The target is a DUF2642 domain-containing protein from Bacillota.

Target sequence: MDGTAVSFNSSFDPYVYQAALTLIGDSVTVQTTHGSVRGVLINALPDHLVVESARTPFYIRIQQIVWIFPG

Starting minibinder: SKYIIIIARFYDYDEEEEVVVGAIIYEDDDKVTVLVYKIDDNGNAKAFESELDKDYSFDKIKDAVEKLIDDNSDYFPAGVADDINEKLDYLEQ

In silico complex, binder last:
């Protein structure tokens, strides 16, 4: 048994966050570890993005993002 | 502006830690910037970048990623350029 707790290594990614701020209002496709979400990026916070797809907000943690592509 | 953002999580065997490595490709009025970065377990971040003409291609983006990683190979875990460029290959299709 390791006494080591799971940590949020690299939980804040300033490069993704700054890029996401410039994408607010744009259509994006976000690939995550378990699927993709296509919609309009309506908000970006240090720990997650909010993408609205078919009038439903999807909250995507930065740590789960594999890539973001315009369109 | 157009953005392509690629994020990977690697285990850095030499440092025995999980790191975030990524690439951000973005276009502004005059140029396209290719940026690669690493964020270590403690949150220390460092990035390297180069610029391309606006008539870029995915091949030129991949070449820039490779060059940035190769020029700083002591800093990046092995396999970073391959992982990033595999994702770029997927997106190109």
């Amino acid at each position: 048994m390791d006494g080591t707790a799971v940590s949020f290594n690299s939980s804040f990614d300033p490069y993704v966050y700054q890029a996401a701020l410039t994408l607010i209002g744009d259509s994006v496709t976000v690939q995550t570890t378990h699927g993709s979400v296509r919609g309009v990026l309506i908000n970006a916070l240090p720990d997650h993005l909010v993408v609205e797809s078919a009038r439903t907000p999807f909250y995507i943690r930065i740590q789960q993002i594999v890539w973001i592509f315009p369109g | 502006s157009k953005y392509i953002i690629i994020i990977a999580r690697f285990y850095d065997y030499d440092e025995e830690e999980e790191v975030v490595v990524g690439a951000i490709i973005y276009e502004d009025d005059d140029k396209v910037t290719v940026l690669v970065y690493k964020i270590d377990d403690n949150g220390n971040a460092k990035a390297f970048e180069s610029e391309l003409d606006k008539d870029y291609s995915f091949d030129k983006i991949k070449d820039a990623v490779e060059k940035l990683i190769d020029d700083n190979s002591d800093y990046f875990p092995a396999g970073v350029a391959d992982d990033i460029n595999e994702k770029l290959d997927y997106l190109e299709q």

Every structure and binding outcome here is computed, not measured.

## Variant 1: I7V + I24V

Binder Ile7 rests against target Val16 and Ile65, and binder Ile24 against target Tyr15 and Ala19. The predicted verdict is strongly destabilizing for binding. Val7 keeps a backbone hydrogen bond to target Val66 but loses the packing, and Val24 only grazes its partners. Removing a methyl group at both sites probably underfills this hydrophobic patch.

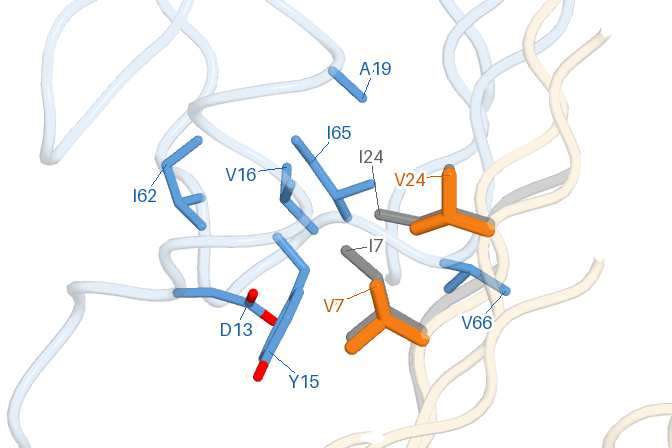
I7V + I24V near target Tyr15, Val16, Ala19 and Ile65, with old side chains gray, new ones orange and target residues blue. Each close-up shows one of several predicted models, with close polar atoms joined by dashes; the discussion ignores those that don't recur across predictions.

## Variant 2: E18Y + L91E

Binder Glu18 only brushes target Asn9, while Leu91, on the second helix, lies against target Trp67 and Phe69. The binder ends up with far worse predicted binding and no reliable placement. Putting a charge against two aromatic rings is a plausible cause, though Tyr18 may contribute.

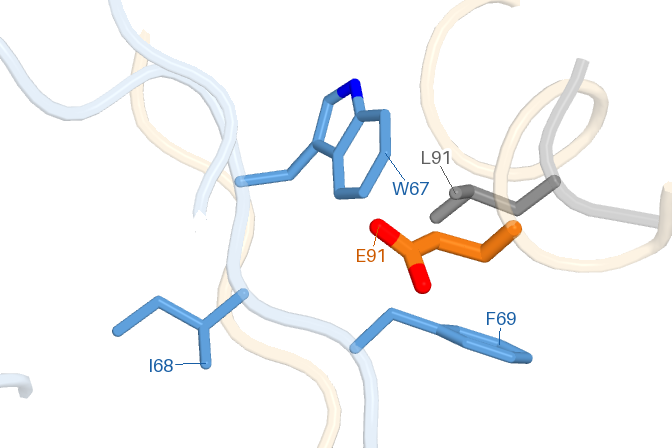
L91E, overlaid on the earlier pose, with target Trp67, Ile68 and Phe69.

## Variant 3: A47F + L91I

Binder Ala47 touches target Tyr15, and Leu91 covers target Trp67 and Phe69. With these substitutions, binding is expected to weaken greatly. Both new residues keep those partners, but binder Ile4 loses target Phe69. The added bulk or altered branching may disturb the fit nearby.

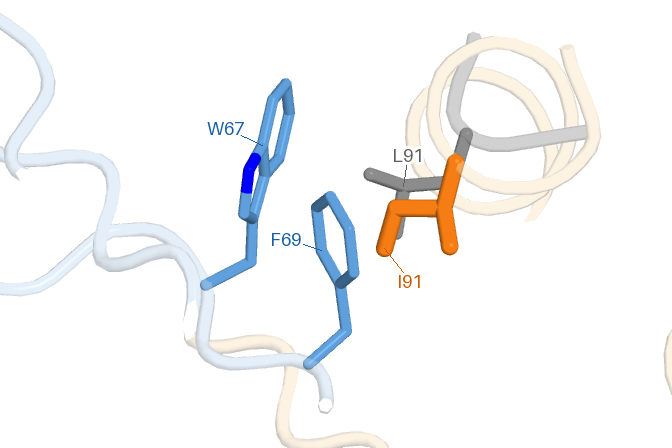
L91I beside target Trp67 and Phe69.

## Variant 4: I4Y + R9H + E18T + Y37V

Binder Ile4 contacts target Phe69, Arg9 hydrogen-bonds to the backbone of target Gln63, and Glu18 skims target Asn9. Binder Tyr37 hydrogen-bonds to target Asp13 and leans on target Tyr15. The computed call is much weaker binding than the working design, the best one so far. No dependable pose emerges. Valine cannot supply the tyrosine's hydrogen bond, but that is only one possible cause.

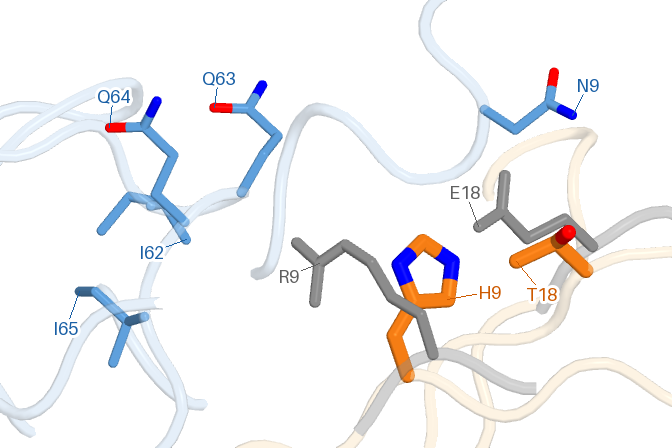
R9H + E18T, overlaid on the earlier pose, with target Asn9 and Gln63.

## Variant 5: I5P + Y37F + D40L + L91P

Binder Ile5 sits against target Ala19 and Ile68, pairing with the latter's backbone. Binder Tyr37 bonds to target Asp13, Asp40 grazes target Ser10, and Leu91 meets target Trp67 and Phe69. Per the model, this set probably impairs recognition severely, and the binding mode becomes uncertain. Proline lacks an amide hydrogen, so it could disrupt both the strand pairing and the helix.

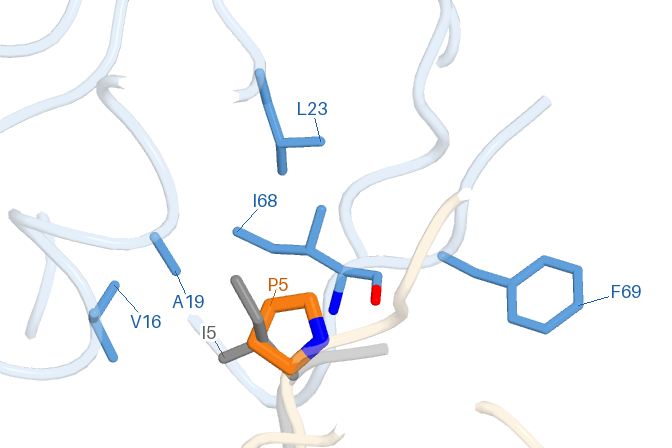
I5P, overlaid on the earlier pose, with target Ala19 and Ile68.

## Variant 6: I4Y + I7V + Y37I + A47I

The original binder residues touch target Phe69 (Ile4), Val16 and Ile65 (Ile7), Asp13 and Tyr15 (Tyr37), and Tyr15 again (Ala47). This variant is predicted to bind far more loosely, with no trustworthy pose. Like variant 4, it combines I4Y with the loss of Tyr37, so either could be responsible.

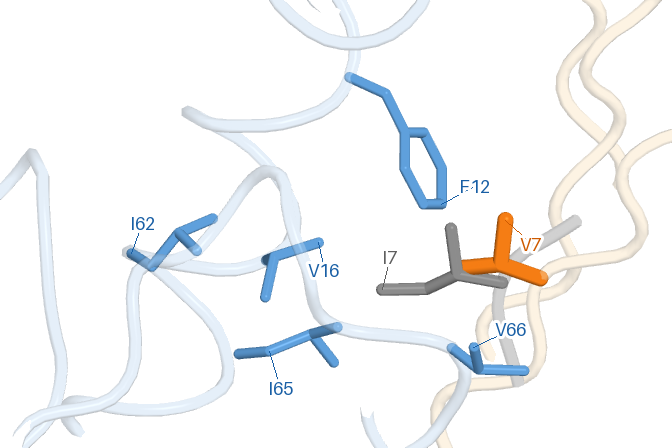
I7V near target Val16, Ile65 and Val66.

## Variant 7: Y3L + I6M + I7P + V20I

Binder Tyr3 lies on target Ala19, Thr22 and Leu23, hydrogen-bonding to Thr22, and Ile7 pairs with the backbone of target Val66. Binder Ile6 lightly touches target Val66 and Trp67, as Val20 does target Ser10 and Asp13.

The modelled effect is destabilizing for binding. Leu3 loses target Thr22, and Pro7 keeps its packing but loses the backbone bond. Binder Arg9 switches its hydrogen bond from target Gln63 to Ser10, and binder Ile4 leaves target Phe69. Broken strand pairing may outweigh gains such as binder Ile20 settling against target Asp13.

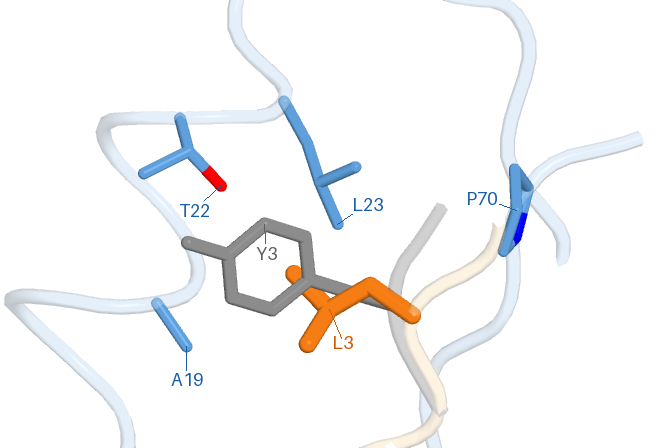
Y3L beside target Ala19, Thr22 and Leu23.

## Variant 8: R9Y

Binder Arg9 rests on target Gln63 and hydrogen-bonds to its backbone. As for R9Y, predicted binding ends up about as good as before. Tyr9 makes both interactions, suggesting that reach and a hydrogen-bond donor matter more than positive charge. The working design keeps Arg9.

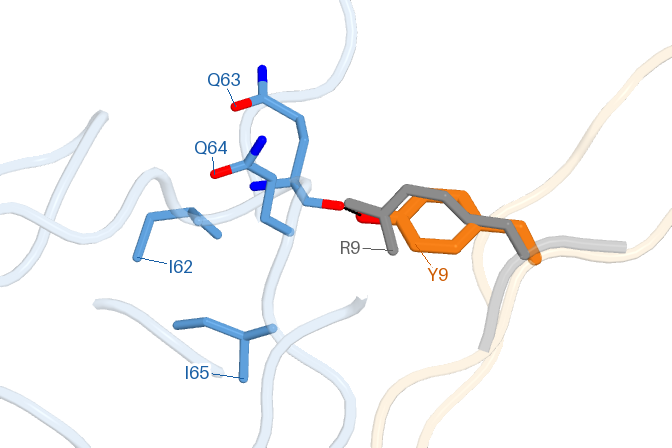
R9Y beside target Gln63 and its neighbors.

## Variant 9: I39F

Binder Ile39 contacts Asp13 in a target loop. If phenylalanine goes in, binding is expected to weaken sharply. The ring reaches target Phe12 and Pro14 as well, but the binder shifts. It loses its hydrogen bonds to the backbones of target Ile68 and Gln63, plus the contact between binder Ile4 and target Phe69. The larger side chain seems to gain local contact at the expense of the strand pairing.

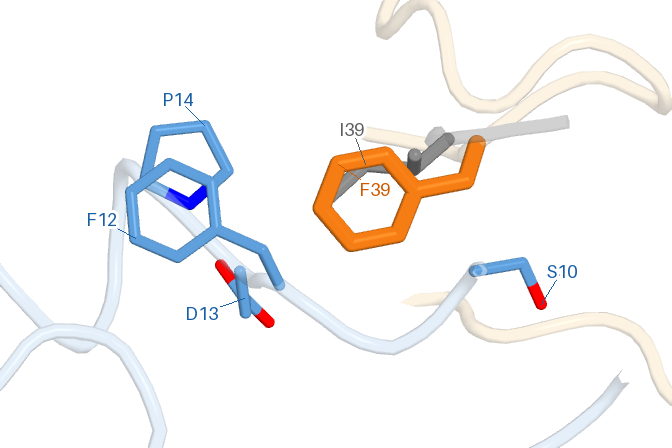
I39F with target Phe12, Asp13 and Pro14.

## Variant 10: Y26Q + A45D

Binder Tyr26 has no persistent target contact, and Ala45 touches target Tyr15. The computed call is improved binding. Asp45 keeps that contact and adds a hydrogen bond, while binder Ile39 now reaches target Tyr15 too. Gln26 stays clear of the target. A carboxylate suits a tyrosine hydroxyl, making Asp45 the likelier contributor, although the pair is not separated here. Both substitutions enter the working design.

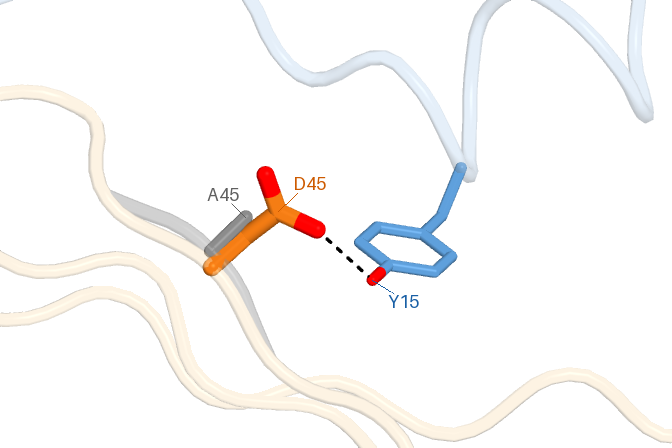
A45D beside target Tyr15.

## Variant 11: I7V

Binder Ile7 still contacts target Val16 and Ile65 and pairs with target Val66. Per the model, I7V probably leaves recognition intact. Val7 gives up the packing but keeps the backbone bond, which appears to matter more. That points to I24V, or the combination, in variant 1, although the background has since changed. Ile7 stays.

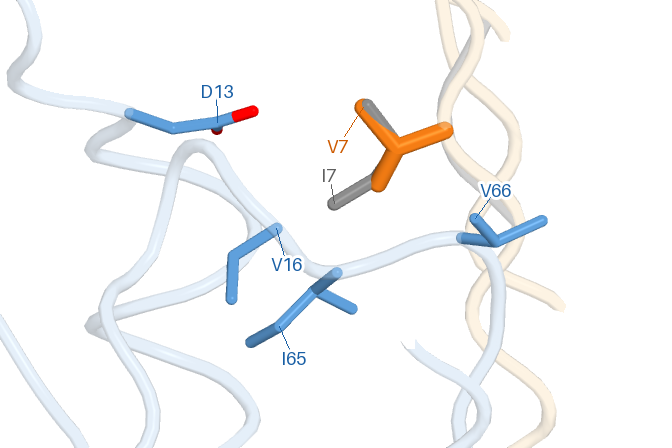
I7V with target Val16, Ile65 and Val66.

## Variant 12: I5F + N44D + D45A + S73E

Binder Ile5 fits against target Ala19 and Ile68, and Asp45 bonds to target Tyr15. Binder Asn44 and Ser73 make no lasting contact. The variant is predicted to bind much more loosely and cannot be placed reliably. Ala45 was tolerated in the starting design, so crowding by Phe5 at the paired strand is a reasonable suspect.

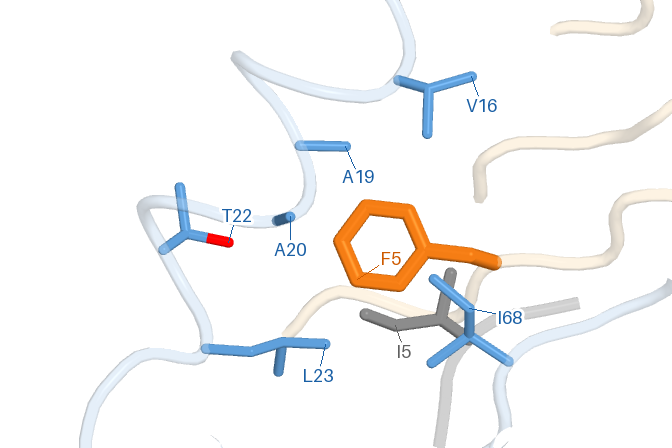
I5F among target Val16, Ala19, Leu23 and Ile68.

## Variant 13: Y3K + I39M + K46F + F58Y

Binder Tyr3 covers target Ala19, Thr22 and Leu23, and Ile39 touches target Asp13 and Tyr15. Binder Lys46 and Phe58 just brush target Tyr15 and Phe69, respectively.

The predicted verdict is destabilizing for binding. Lys3 makes only glancing contact, and Met39 loses target Tyr15. The pose moves, costing binder Ile5 its backbone bond to target Ile68 and binder Ile4 its contact with target Phe69. As with I39F, slipped strand pairing may explain the loss, though no single substitution can be blamed.

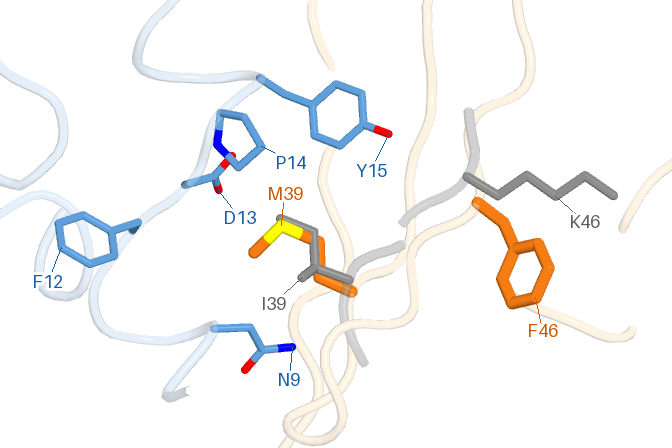
I39M + K46F near target Asp13, Pro14 and Tyr15.

## Variant 14: Y3L + Y37N

Binder Tyr3 hydrogen-bonds to target Thr22, while Tyr37 bonds to target Asp13 and rests on target Tyr15. Predicted binding ends up far worse, without a credible pose. Leu3 still allowed a pose in variant 7, so suspicion falls on Asn37, which is polar but probably too short to replace the tyrosine.

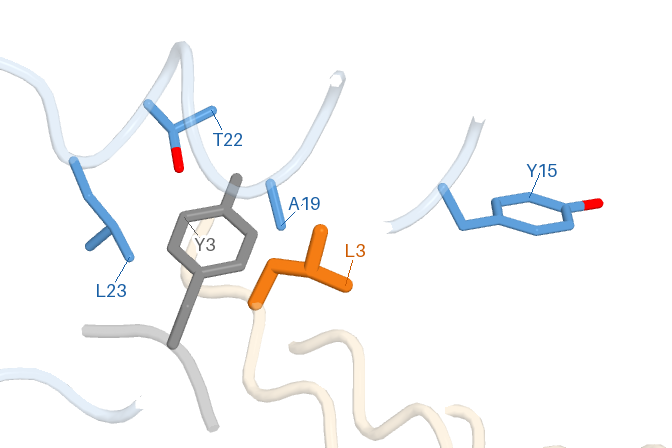
Y3L with target Ala19, Thr22 and Leu23.

## Variant 15: Y3A

Binder Tyr3 spans Ala19, Thr22 and Leu23 on the target helix. With alanine in its place, binding is expected to improve. Ala3 touches only target Leu23, and binder Gln26 takes over the hydrogen bond to target Thr22. Removing the ring probably makes room for the glutamine, so a substitution can act through a neighbor. Y3A joins the working design.

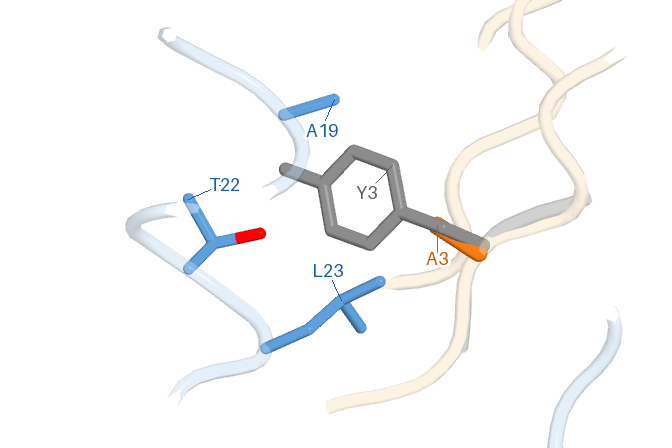
Y3A beside target Ala19, Thr22 and Leu23.

## Variant 16: D45T

Binder Asp45 lies against target Tyr15 and hydrogen-bonds to it. The computed call is weakened binding. Thr45 keeps the contact but not the bond, and binder Ile39 also loses target Tyr15. This supports a specific role for the aspartate that a small, neutral hydroxyl does not fill.

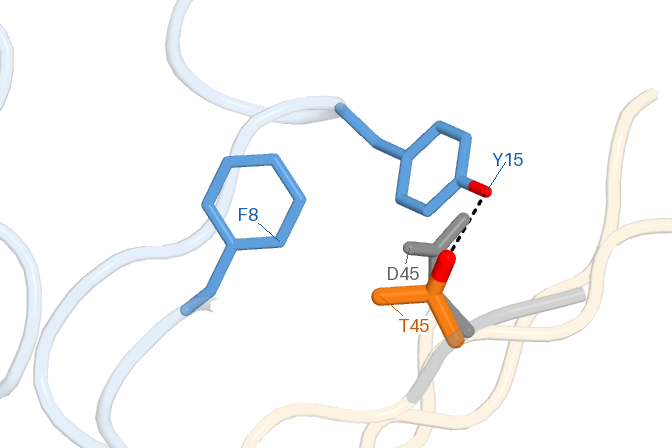
D45T with target Phe8 and Tyr15.

## Variant 17: F10M + V32T + L35E + D83E

Of these binder residues, only Leu35 consistently touches the target, at Tyr15. Per the model, the set probably enhances recognition. Glu35 keeps that contact with no new hydrogen bond, and the other three remain off the interface. The contacts do not explain the gain. All four substitutions are carried forward.

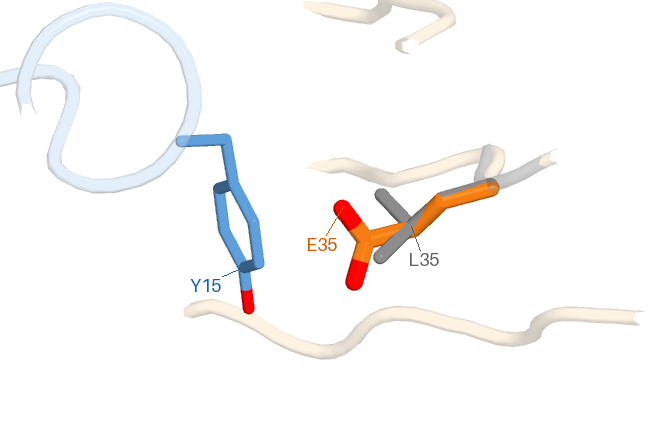
L35E beside target Tyr15.

## Variant 18: I24M + D45E

Binder Ile24 nestles against target Tyr15 and Ala19, and Asp45 bonds to the same tyrosine. This variant is predicted to bind far more loosely, and its pose is unresolved. Both replacements preserve the general chemistry but are longer and more flexible, suggesting that shape matters around target Tyr15.

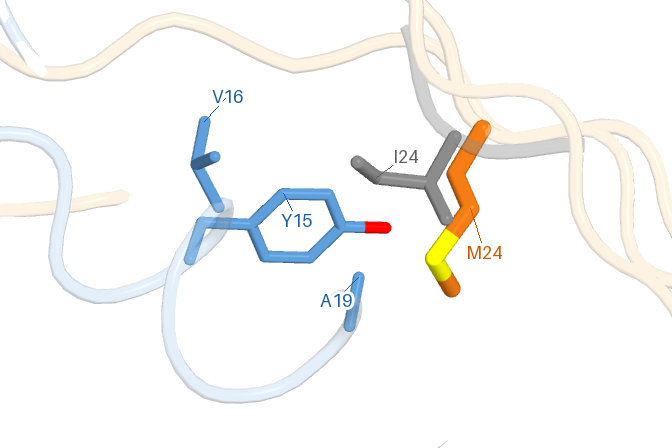
I24M near target Tyr15, Val16 and Ala19.

## Variant 19: A3Y + V20T + Q26Y + D45A

Binder Ala3 touches target Leu23, and Val20 grazes target Asp13. Binder Gln26 and Asp45 hydrogen-bond to target Thr22 and Tyr15, respectively. The modelled effect is strongly destabilizing for binding, with no convincing pose. Three substitutions undo earlier gains, but the starting design docked with those same residues. V20T or the changed background may therefore contribute.

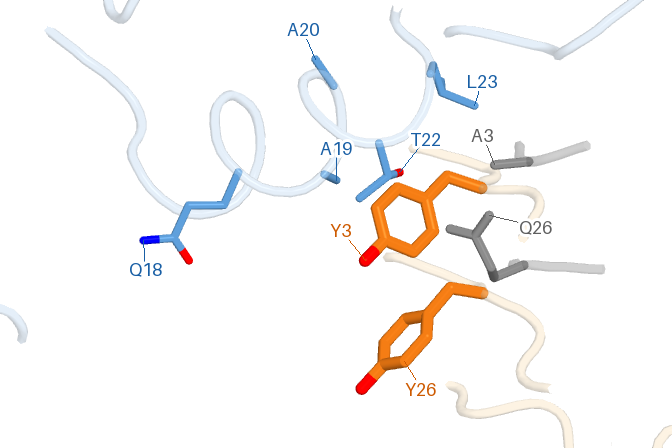
A3Y + Q26Y near target Ala19, Thr22 and Leu23.

## What this target wants

The best design is variant 17, which carries Y3A + F10M + Y26Q + V32T + L35E + A45D + D83E. It has a confidently modelled interface and far better predicted binding than the start.

Final sequence: SKAIIIIARMYDYDEEEEVVVGAIIQEDDDKTTVEVYKIDDNGNDKAFESELDKDYSFDKIKDAVEKLIDDNSDYFPAGVADEINEKLDYLEQ

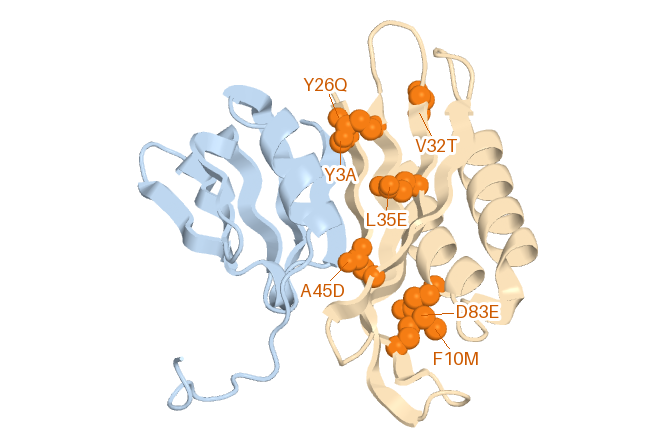
The final complex, with the target pale blue, the binder pale orange and side chains that differ from the start as orange spheres.

The predictions favor a first strand that pairs with the target's backbone, through binder Ile5 to target Ile68 and binder Ile7 to target Val66. Valine is tolerated at binder position 7, and either arginine or tyrosine at 9 can reach target Gln63. Hydrophobic binder residues cover the adjacent aromatics, with Ile4 on target Phe69, Tyr90 on target Trp67 and Leu91 on both.

Around target Tyr15, they favor a close fit from binder Ile24, Ile39 and Ala47, with Glu35 alongside. Binder Asp45 supplies a hydrogen bond to that tyrosine, and binder Tyr37 one to target Asp13. Further along the target helix, a small residue at binder position 3 appears to let binder Gln26 reach target Thr22.

The predictions disfavor phenylalanine at binder position 39 and threonine at 45, each tested alone. Evidence from combined substitutions also argues against proline in the pairing strand, extra bulk at 4, 5 or 47, and replacing binder Ile24, Tyr37 or Leu91.